# Mutating a minibinder against a bacterial phage associated protein

The target was a phage associated protein from bacteria.

Target sequence: MQTTANTIPTGSIRTFGDYGVMYIVGTPAEQLPDGDWLVNIELPESGEHTQYKLSHIVQDPKAA

Starting binder sequence: SPEPSEEEIRRIAEEVVRKFGKELPGAEVERVEVRLRGGRVVLILLVLRLRSAEPLSEKIERDIVRELLKELGYSEDEVNVRILLPARRNQ

This is the structural model for those sequences.
């Protein structure tokens, strides 16, 4: 099942894997040819915005 | 053995990314961010500047991560690596 922009958990706070390093999920940036998405995320310590694949975001645990 | 510095991790990441120059033409390391717990590296955020994200398949991501950890002497159970891309606004 392909993930659509409607399923992006914008506003969610997640961690990279099992090690409690948080990021904030933002808005979609770009759909990839394989149906995945690049999603804007914010790194809270620096306030910098980067992009991360939705397929990884949905596998990462919620922080709060 | 002593933990590598962030600068050393960046340098090794640059070497690793160059090995994937055919798969990811023009790829560069924009930066690395390293997180420690109890003085040990636990997470490496590898921010790659790519001309296109299309070739960055899950297999290529996994291969880059595996090679980076190998060159650093880490097992995949010790250290997490995540590949991120810079936010694009305009060309």
């Amino acid at each position: 099942m392909q993930t659509t922009a409607n399923t992006i958990p914008t506003g969610s706070i997640r961690t990279f894997g099992d090690y409690g390093v948080m990021y904030i999920v933002g808005t979609p940036a770009e759909q990839l040819p394989d149906g995945d998405w690049l999603v804007n995320i914010e790194l809270p310590e620096s306030g910098e915005h980067t992009q991360y694949k939705l397929s990884h975001i949905v596998q990462d645990p919620k922080a709060a | 053995s002593p933990e590598p510095s962030e600068e050393e991790i960046r340098r090794i990441a640059e070497e690793v990314v160059r090995k994937f120059g055919k798969e990811l033409p023009g790829a560069e390391v924009e930066r690395v961010e390293v997180r420690l717990r109890g003085g040990r590296v636990v997470l490496i955020l590898l921010v790659l500047r790519l001309r296109s994200a299309e070739p960055l398949s899950e297999k290529i991501e996994r291969d880059i991560v595996r090679e980076l950890l190998k060159e650093l002497g880490y097992s995949e159970d010790e250290v997490n690596v995540r590949i991120l891309l810079p936010a694009r606004r305009n060309q």

All structures and effects on binding described here were computed, not measured.

## Round 1: R35N+R82Q+L84Y

Binder R35 lay against target V21 and formed a salt bridge with E45. Binder R82 and L84 both touched target F16 and Y52, with L84 also reaching T50. In the prediction, R35N+R82Q+L84Y seemed to diminish affinity sharply. No reliable pose emerged to show which mutation was responsible, and the starting sequence remained the working design.

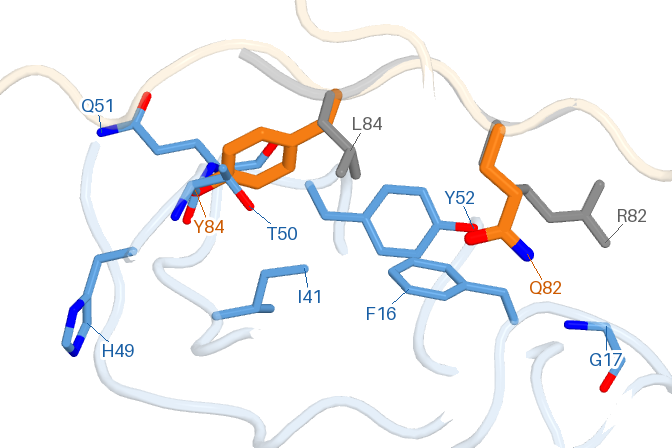
L84Y and R82Q laid onto the earlier pose near target F16, T50 and Y52, with old side chains in gray, new ones in orange and target residues in blue. Throughout, dashed lines are the polar contacts of just the one model drawn; a bond that most other predictions lack is treated as absent in the text.

## Round 2: R31K+A87Q

Binder R31 formed a salt bridge with target E48, and loop residue A87 rested on target H49. The R31K+A87Q variant was predicted to bind more strongly and became the working design. K31 and Q87 kept those contacts, while binder R82 gained a salt bridge to target D60. Neither mutation could be credited alone.

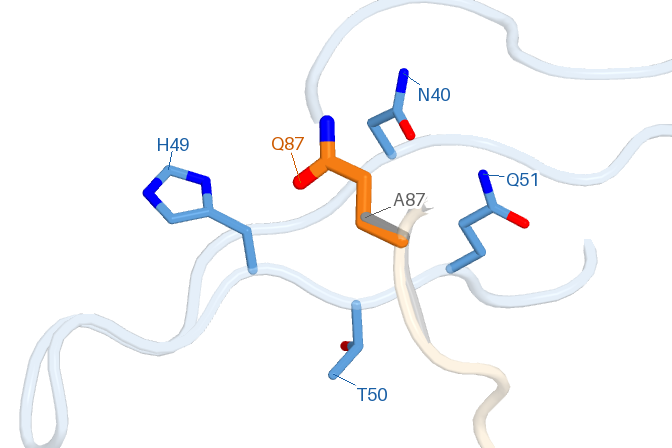
A87Q beside target N40, H49, T50 and Q51.

## Round 3: R82A

On the binder's third strand, R82 touched target F16, hydrogen-bonded to Y52 and paired with D60. When R82A was introduced into the working design, predicted binding held steady. Alanine still touched F16 and Y52, suggesting that the arginine's polar bonds added little overall. The mutation was not kept.

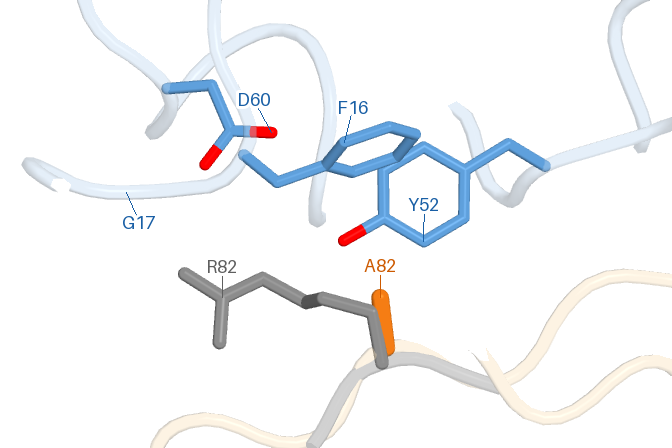
R82A near target F16, Y52 and D60.

## Round 4: E54A

E54, in a binder loop, lay against target P33. Next to the working design, the E54A variant was predicted to bind better, and it was carried forward. Alanine kept the same contact. A small nonpolar group may have suited the proline ring better than a charged one, though no new interaction explained the gain.

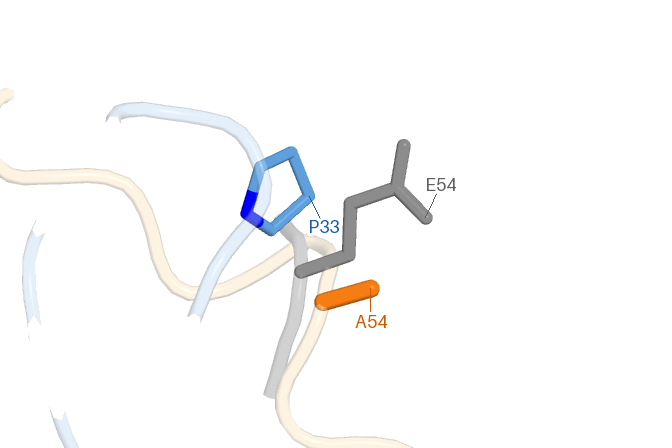
E54A beside target P33.

## Round 5: L45Y

L45, on the binder's second strand, touched target F16. With L45Y, affinity was expected to decrease steeply, so leucine stayed. Tyrosine reached target L43 as well as F16, but its bulk or polar hydroxyl may have fitted this hydrophobic patch poorly.

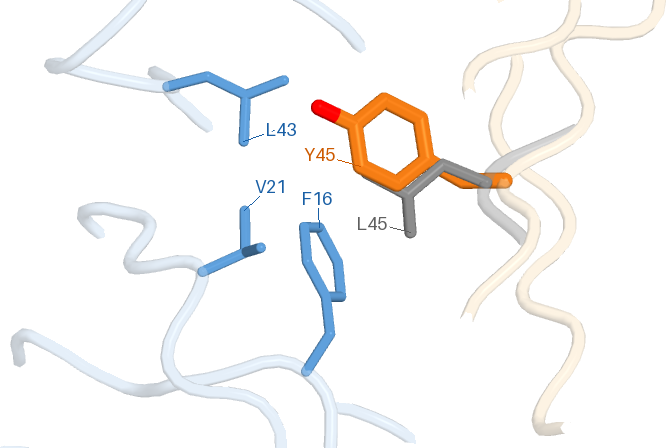
L45Y facing target F16, V21 and L43.

## Round 6: L56W+N80L+R82L

Binder L56 touched target K53 and made a backbone hydrogen bond to it. Binder N80 hydrogen-bonded to target Y19, while R82 met target F16 and Y52. L56W+N80L+R82L seemed to reduce modelled affinity greatly and was dropped. The variant could not be placed with confidence, leaving the tryptophan's size and the lost hydrogen bonds as possible causes only.

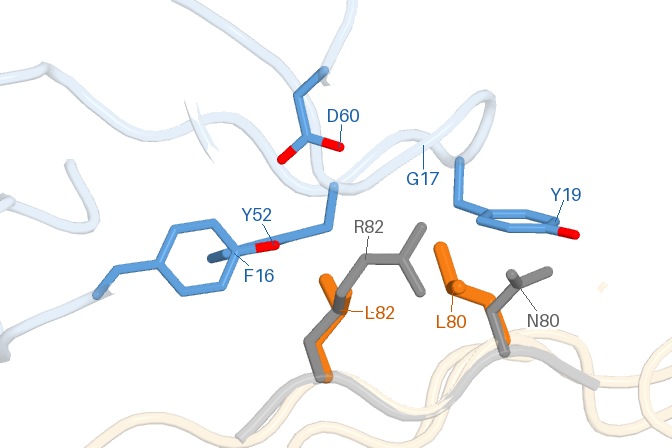
R82L and N80L laid onto the earlier pose near target F16, Y19, Y52 and D60.

## Round 7: R82F+L85N

Binder R82 contacted target F16 and Y52. Further along that strand, L85 lay against target L38 and paired backbone to backbone with Q51. The R82F+L85N variant was predicted to bind far less strongly and was discarded. It gave no dependable pose. Since R82A had been tolerated, the loss of arginine seemed a less likely cause than an aromatic ring at 82 or a polar side chain at 85.

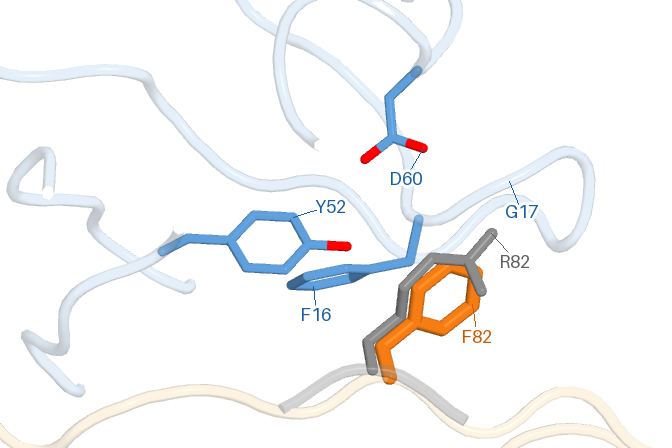
R82F near target F16, Y52 and D60.

## Round 8: E33L+L56F+E58D

Binder E33 sat near the like charge of target E48. Binder L56 held target K53 through packing and a backbone hydrogen bond, while E58 only grazed that lysine. When E33L+L56F+E58D was introduced, predicted binding improved, and the variant became the working design.

L33 lightly brushed target L43, S46 and E48, and F56 preserved the hold on K53. D58 formed a salt bridge with K53, despite lying near the acidic target residues D34 and D36. Elsewhere, binder R35 gained a hydrogen bond to the target G20 backbone, and L84 reached target L43. Less repulsion at E48 and the new salt bridge were both plausible reasons, but neither was tested alone.

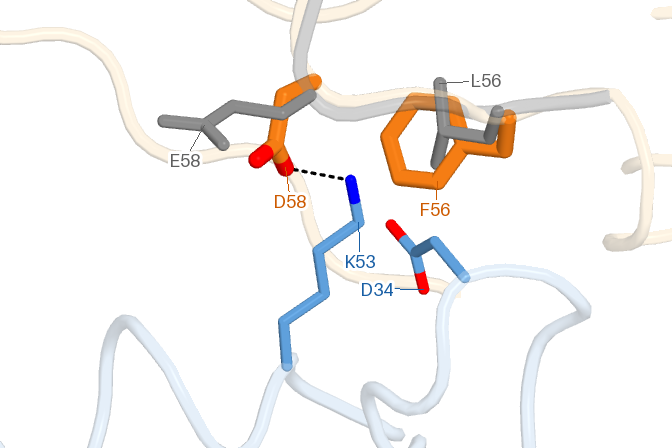
E58D and L56F near target D34 and K53.

## Round 9: R37K+L43V+S57E

Binder R37 hydrogen-bonded to the backbone of target D18, binder L43 covered target F16, Y19 and V21, and S57 skimmed target K53. Next to the working design, the R37K+L43V+S57E variant was predicted to bind about equally well and was not adopted. K37 lost the D18 bond, V43 no longer reached F16, and E57 stayed at the fringe of K53. A few contacts elsewhere also disappeared, so the interface apparently had some slack.

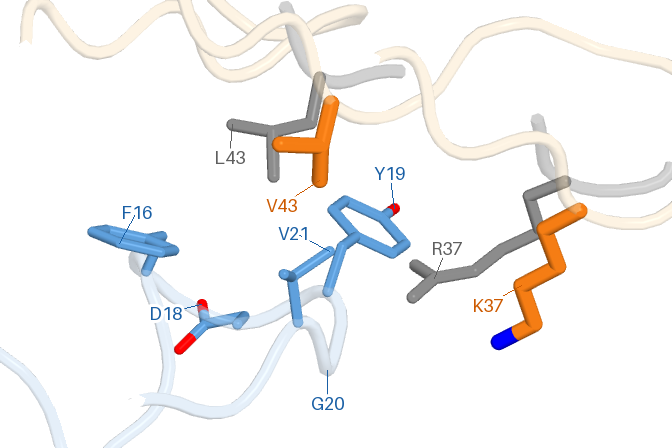
L43V and R37K beside target F16, D18, Y19 and V21.

## Round 10: E61Q

E61, on the binder's second helix, formed a salt bridge with target K53 and a hydrogen bond with H56. With E61Q, affinity was expected to decrease, and glutamate was retained. Q61 made only glancing contact with either residue. Glutamine is nearly the same size as glutamate, so the negative charge was probably what mattered.

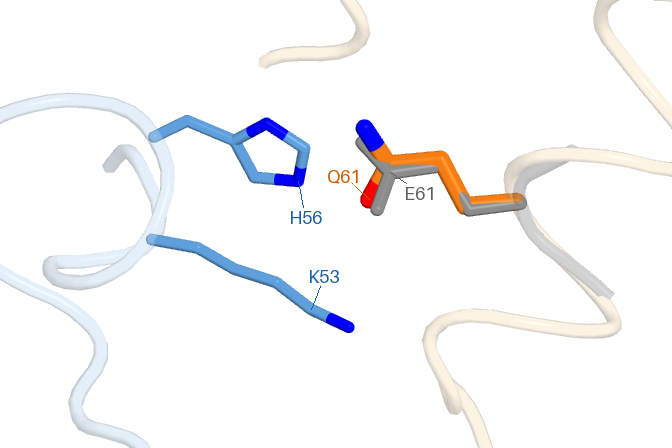
E61Q beside target K53 and H56.

## Round 11: K31N+R82L+Q87V

Binder K31 paired with target E48, R82 met target F16, Y52 and D60, and Q87 rested on target N40, H49 and T50. K31N+R82L+Q87V seemed to cut computed affinity severely and was rejected. N31 made a hydrogen bond in place of the salt bridge, L82 kept only F16, and V87 made a backbone hydrogen bond to target Q51. Binder L43 also came away from target F16 and V21, suggesting that the combination had shifted the binder.

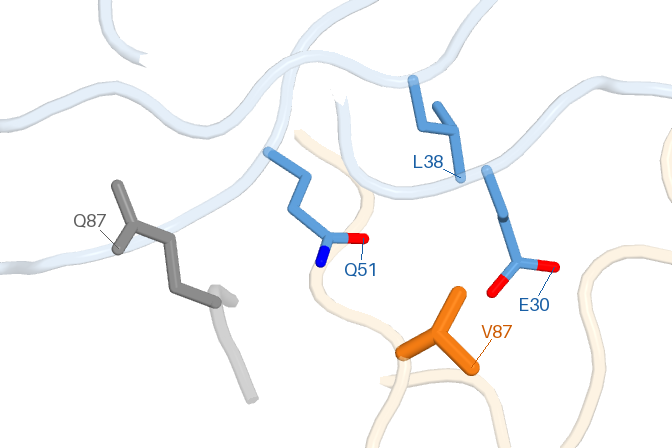
Q87V near target E30, L38 and Q51, with the old binder laid onto the new pose.

## Round 12: L33Q+L84W

Binder L33 made only light contact with the target, whereas L84 nestled among target F16, L43, T50 and Y52. The L33Q+L84W variant was predicted to bind much less strongly and was set aside. No trustworthy pose was found. Crowding at 84 seemed plausible, since the variant containing L84Y had fared similarly, but neither aromatic residue was tried alone.

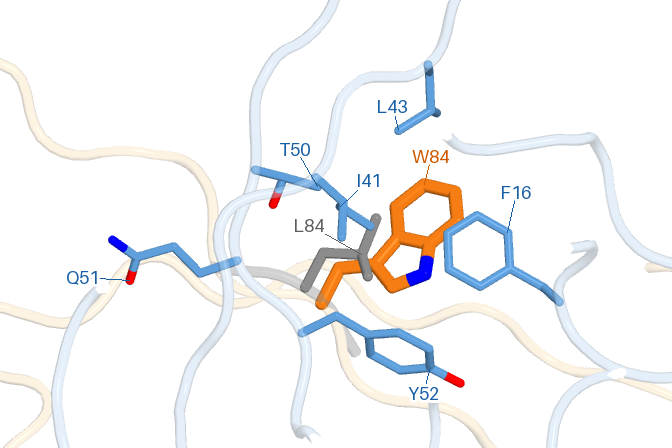
L84W among target F16, L43, T50 and Y52.

## Round 13: L85F+Q87A

Binder L85 touched target L38 and paired with the Q51 backbone, while Q87 lay on target N40, H49 and T50. When L85F+Q87A was introduced, modelled binding declined, and the pair was not kept. F85 preserved the leucine's contacts and added packing against Q51, while A87 kept only H49. Further away, binder A54 left target P33 and F56 lost its hydrogen bond to target K53, perhaps because the binder sat differently.

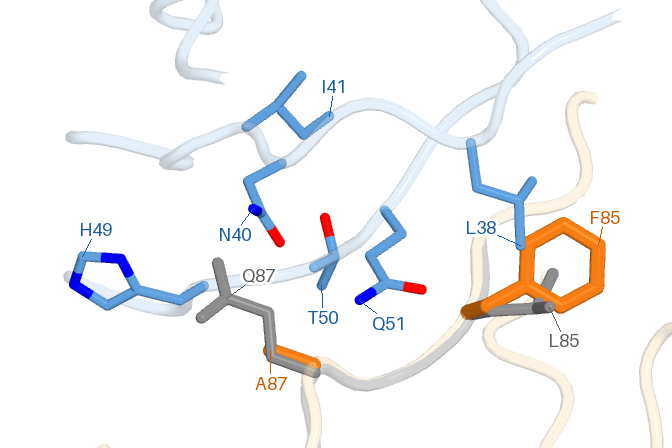
Q87A and L85F near target L38, N40, H49 and Q51.

## Round 14: S57E

S57, in a binder loop, only just reached target K53. Next to the working design, the S57E variant was predicted to bind about equally well, so serine stayed. Glutamate likewise only grazed K53 and formed no salt bridge, suggesting that a negative charge had to be well placed to help.

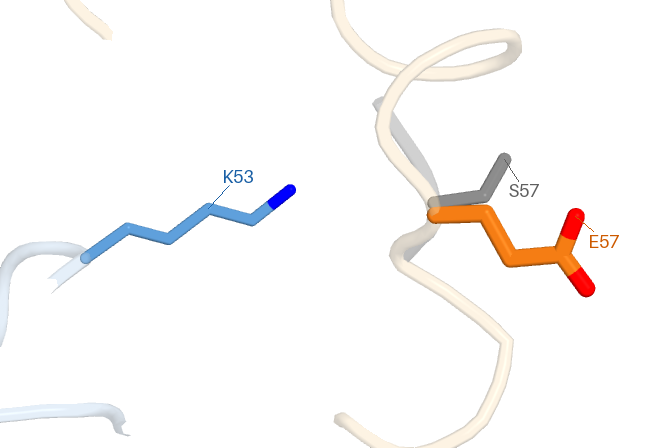
S57E near target K53.

## Round 15: L43T+L45F

Binder L43 and L45 both touched target F16, with the former also covering target Y19 and V21. With L43T+L45F, affinity was expected to fall sharply, and both leucines were retained. T43 had no lasting contact, F45 touched F16 and V21, and binder R35, R37 and V42 lost contacts along the target's D18–G20 loop. Similarly sized valine had been tolerated at 43, so threonine's polarity may have hurt. The ring at 45 was also suspect, given L45Y.

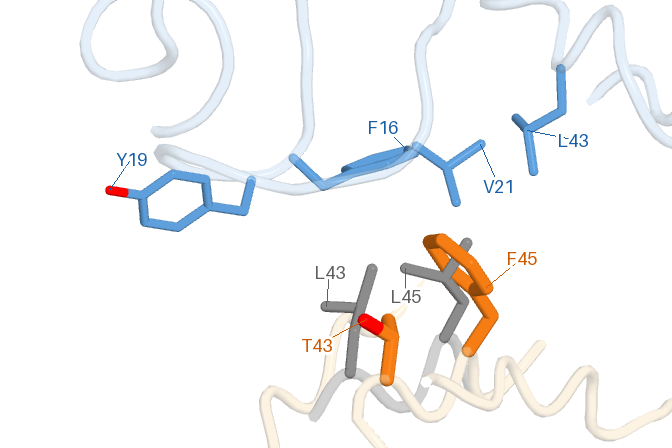
L45F and L43T facing target F16, Y19, V21 and L43.

## Round 16: R82N+Q87L

Binder R82 engaged target F16, Y52 and D60, and Q87 touched target N40, H49 and T50. R82N+Q87L seemed to diminish predicted affinity greatly and was dropped. N82 still met F16 and Y52, but L87 lay loosely near target E30, L38 and Q51. Binder A54 lost target P33, and F56 lost its hydrogen bond to target K53. As in round 11, a branched hydrophobic residue at 87 may have favored a shifted pose, although position 82 changed both times too.

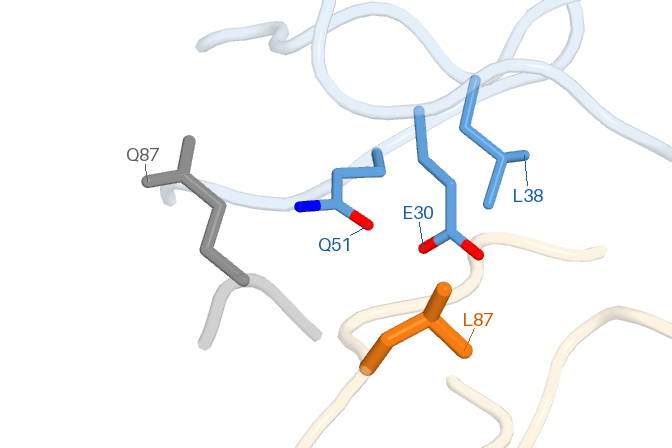
Q87L near target E30, L38 and Q51, with the old binder laid onto the new pose.

## Round 17: R35K+Q87A

Binder R35 hydrogen-bonded to the backbone of target Y19 and G20, touched V21 and paired with E45. Binder Q87 lay against target N40, H49 and T50. The R35K+Q87A variant was predicted to bind about as strongly and was not adopted. K35 kept only V21, and A87 made only faint contacts, so neither original side chain appeared essential. This also made L85F the likelier cause of the decline in round 13.

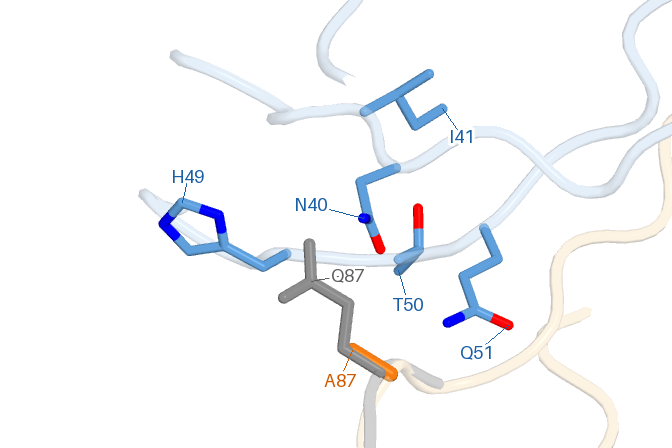
Q87A near target N40, H49, T50 and Q51.

## Round 18: R35K+R51K+Q87A

Binder R35 and Q87 began with the contacts just described, while loop residue R51 had no consistent partner on the target. When R35K+R51K+Q87A was introduced, computed binding held steady, and the working design was unchanged. K35 again touched only target V21, while A87 rested on target H49 and paired with its backbone. K51 also had no consistent partner, which probably explained why adding it made little difference.

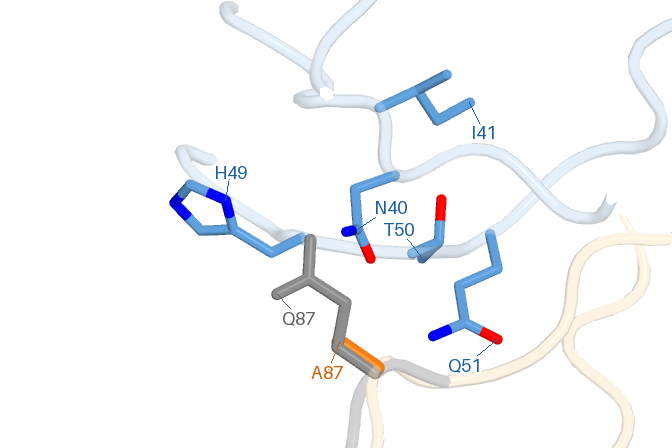
Q87A beside target N40, H49, T50 and Q51.

## The final design and what the target favored

The best design came from round 8 and carried R31K+E33L+E54A+L56F+E58D+A87Q. It was predicted to bind far better than the starting design, with a confidently modelled interface.

Final binder sequence: SPEPSEEEIRRIAEEVVRKFGKELPGAEVEKVLVRLRGGRVVLILLVLRLRSAAPFSDKIERDIVRELLKELGYSEDEVNVRILLPQRRNQ

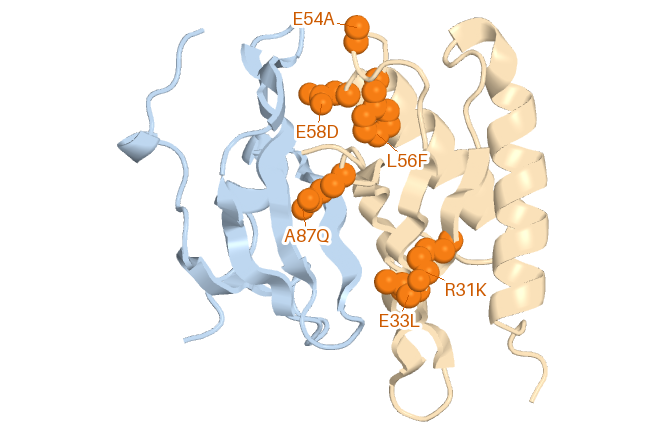
The final complex, with the target in pale blue, the binder in pale orange and the side chains that differ from the start as orange spheres.

The predictions favored medium-sized aliphatic side chains at binder positions 43, 45 and 84, over the hydrophobic patch around target F16. They also favored leucine at 85, where the binder's strand paired with target Q51. Every variant with an aromatic residue at 45, 84 or 85 fared worse, although only L45Y was tested alone.

Around target K53, the clearest preference was for a negative charge at binder 61. Alanine was preferred to glutamate at 54, opposite target P33. Binder L33, F56 and D58 were favored as a group, which removed an acid near target E48 and paired another with K53. Binder K31 and Q87 were likewise favored together.

Binder positions 35, 37, 51 and 57 accepted some substitutions, and 82 and 87 could accept alanine. The predictions argued mainly against enlarging the central leucines or neutralizing E61. Less certainly, because these mutations came in combinations, they also argued against polar residues at 43 or 85 and branched hydrophobic residues at 87.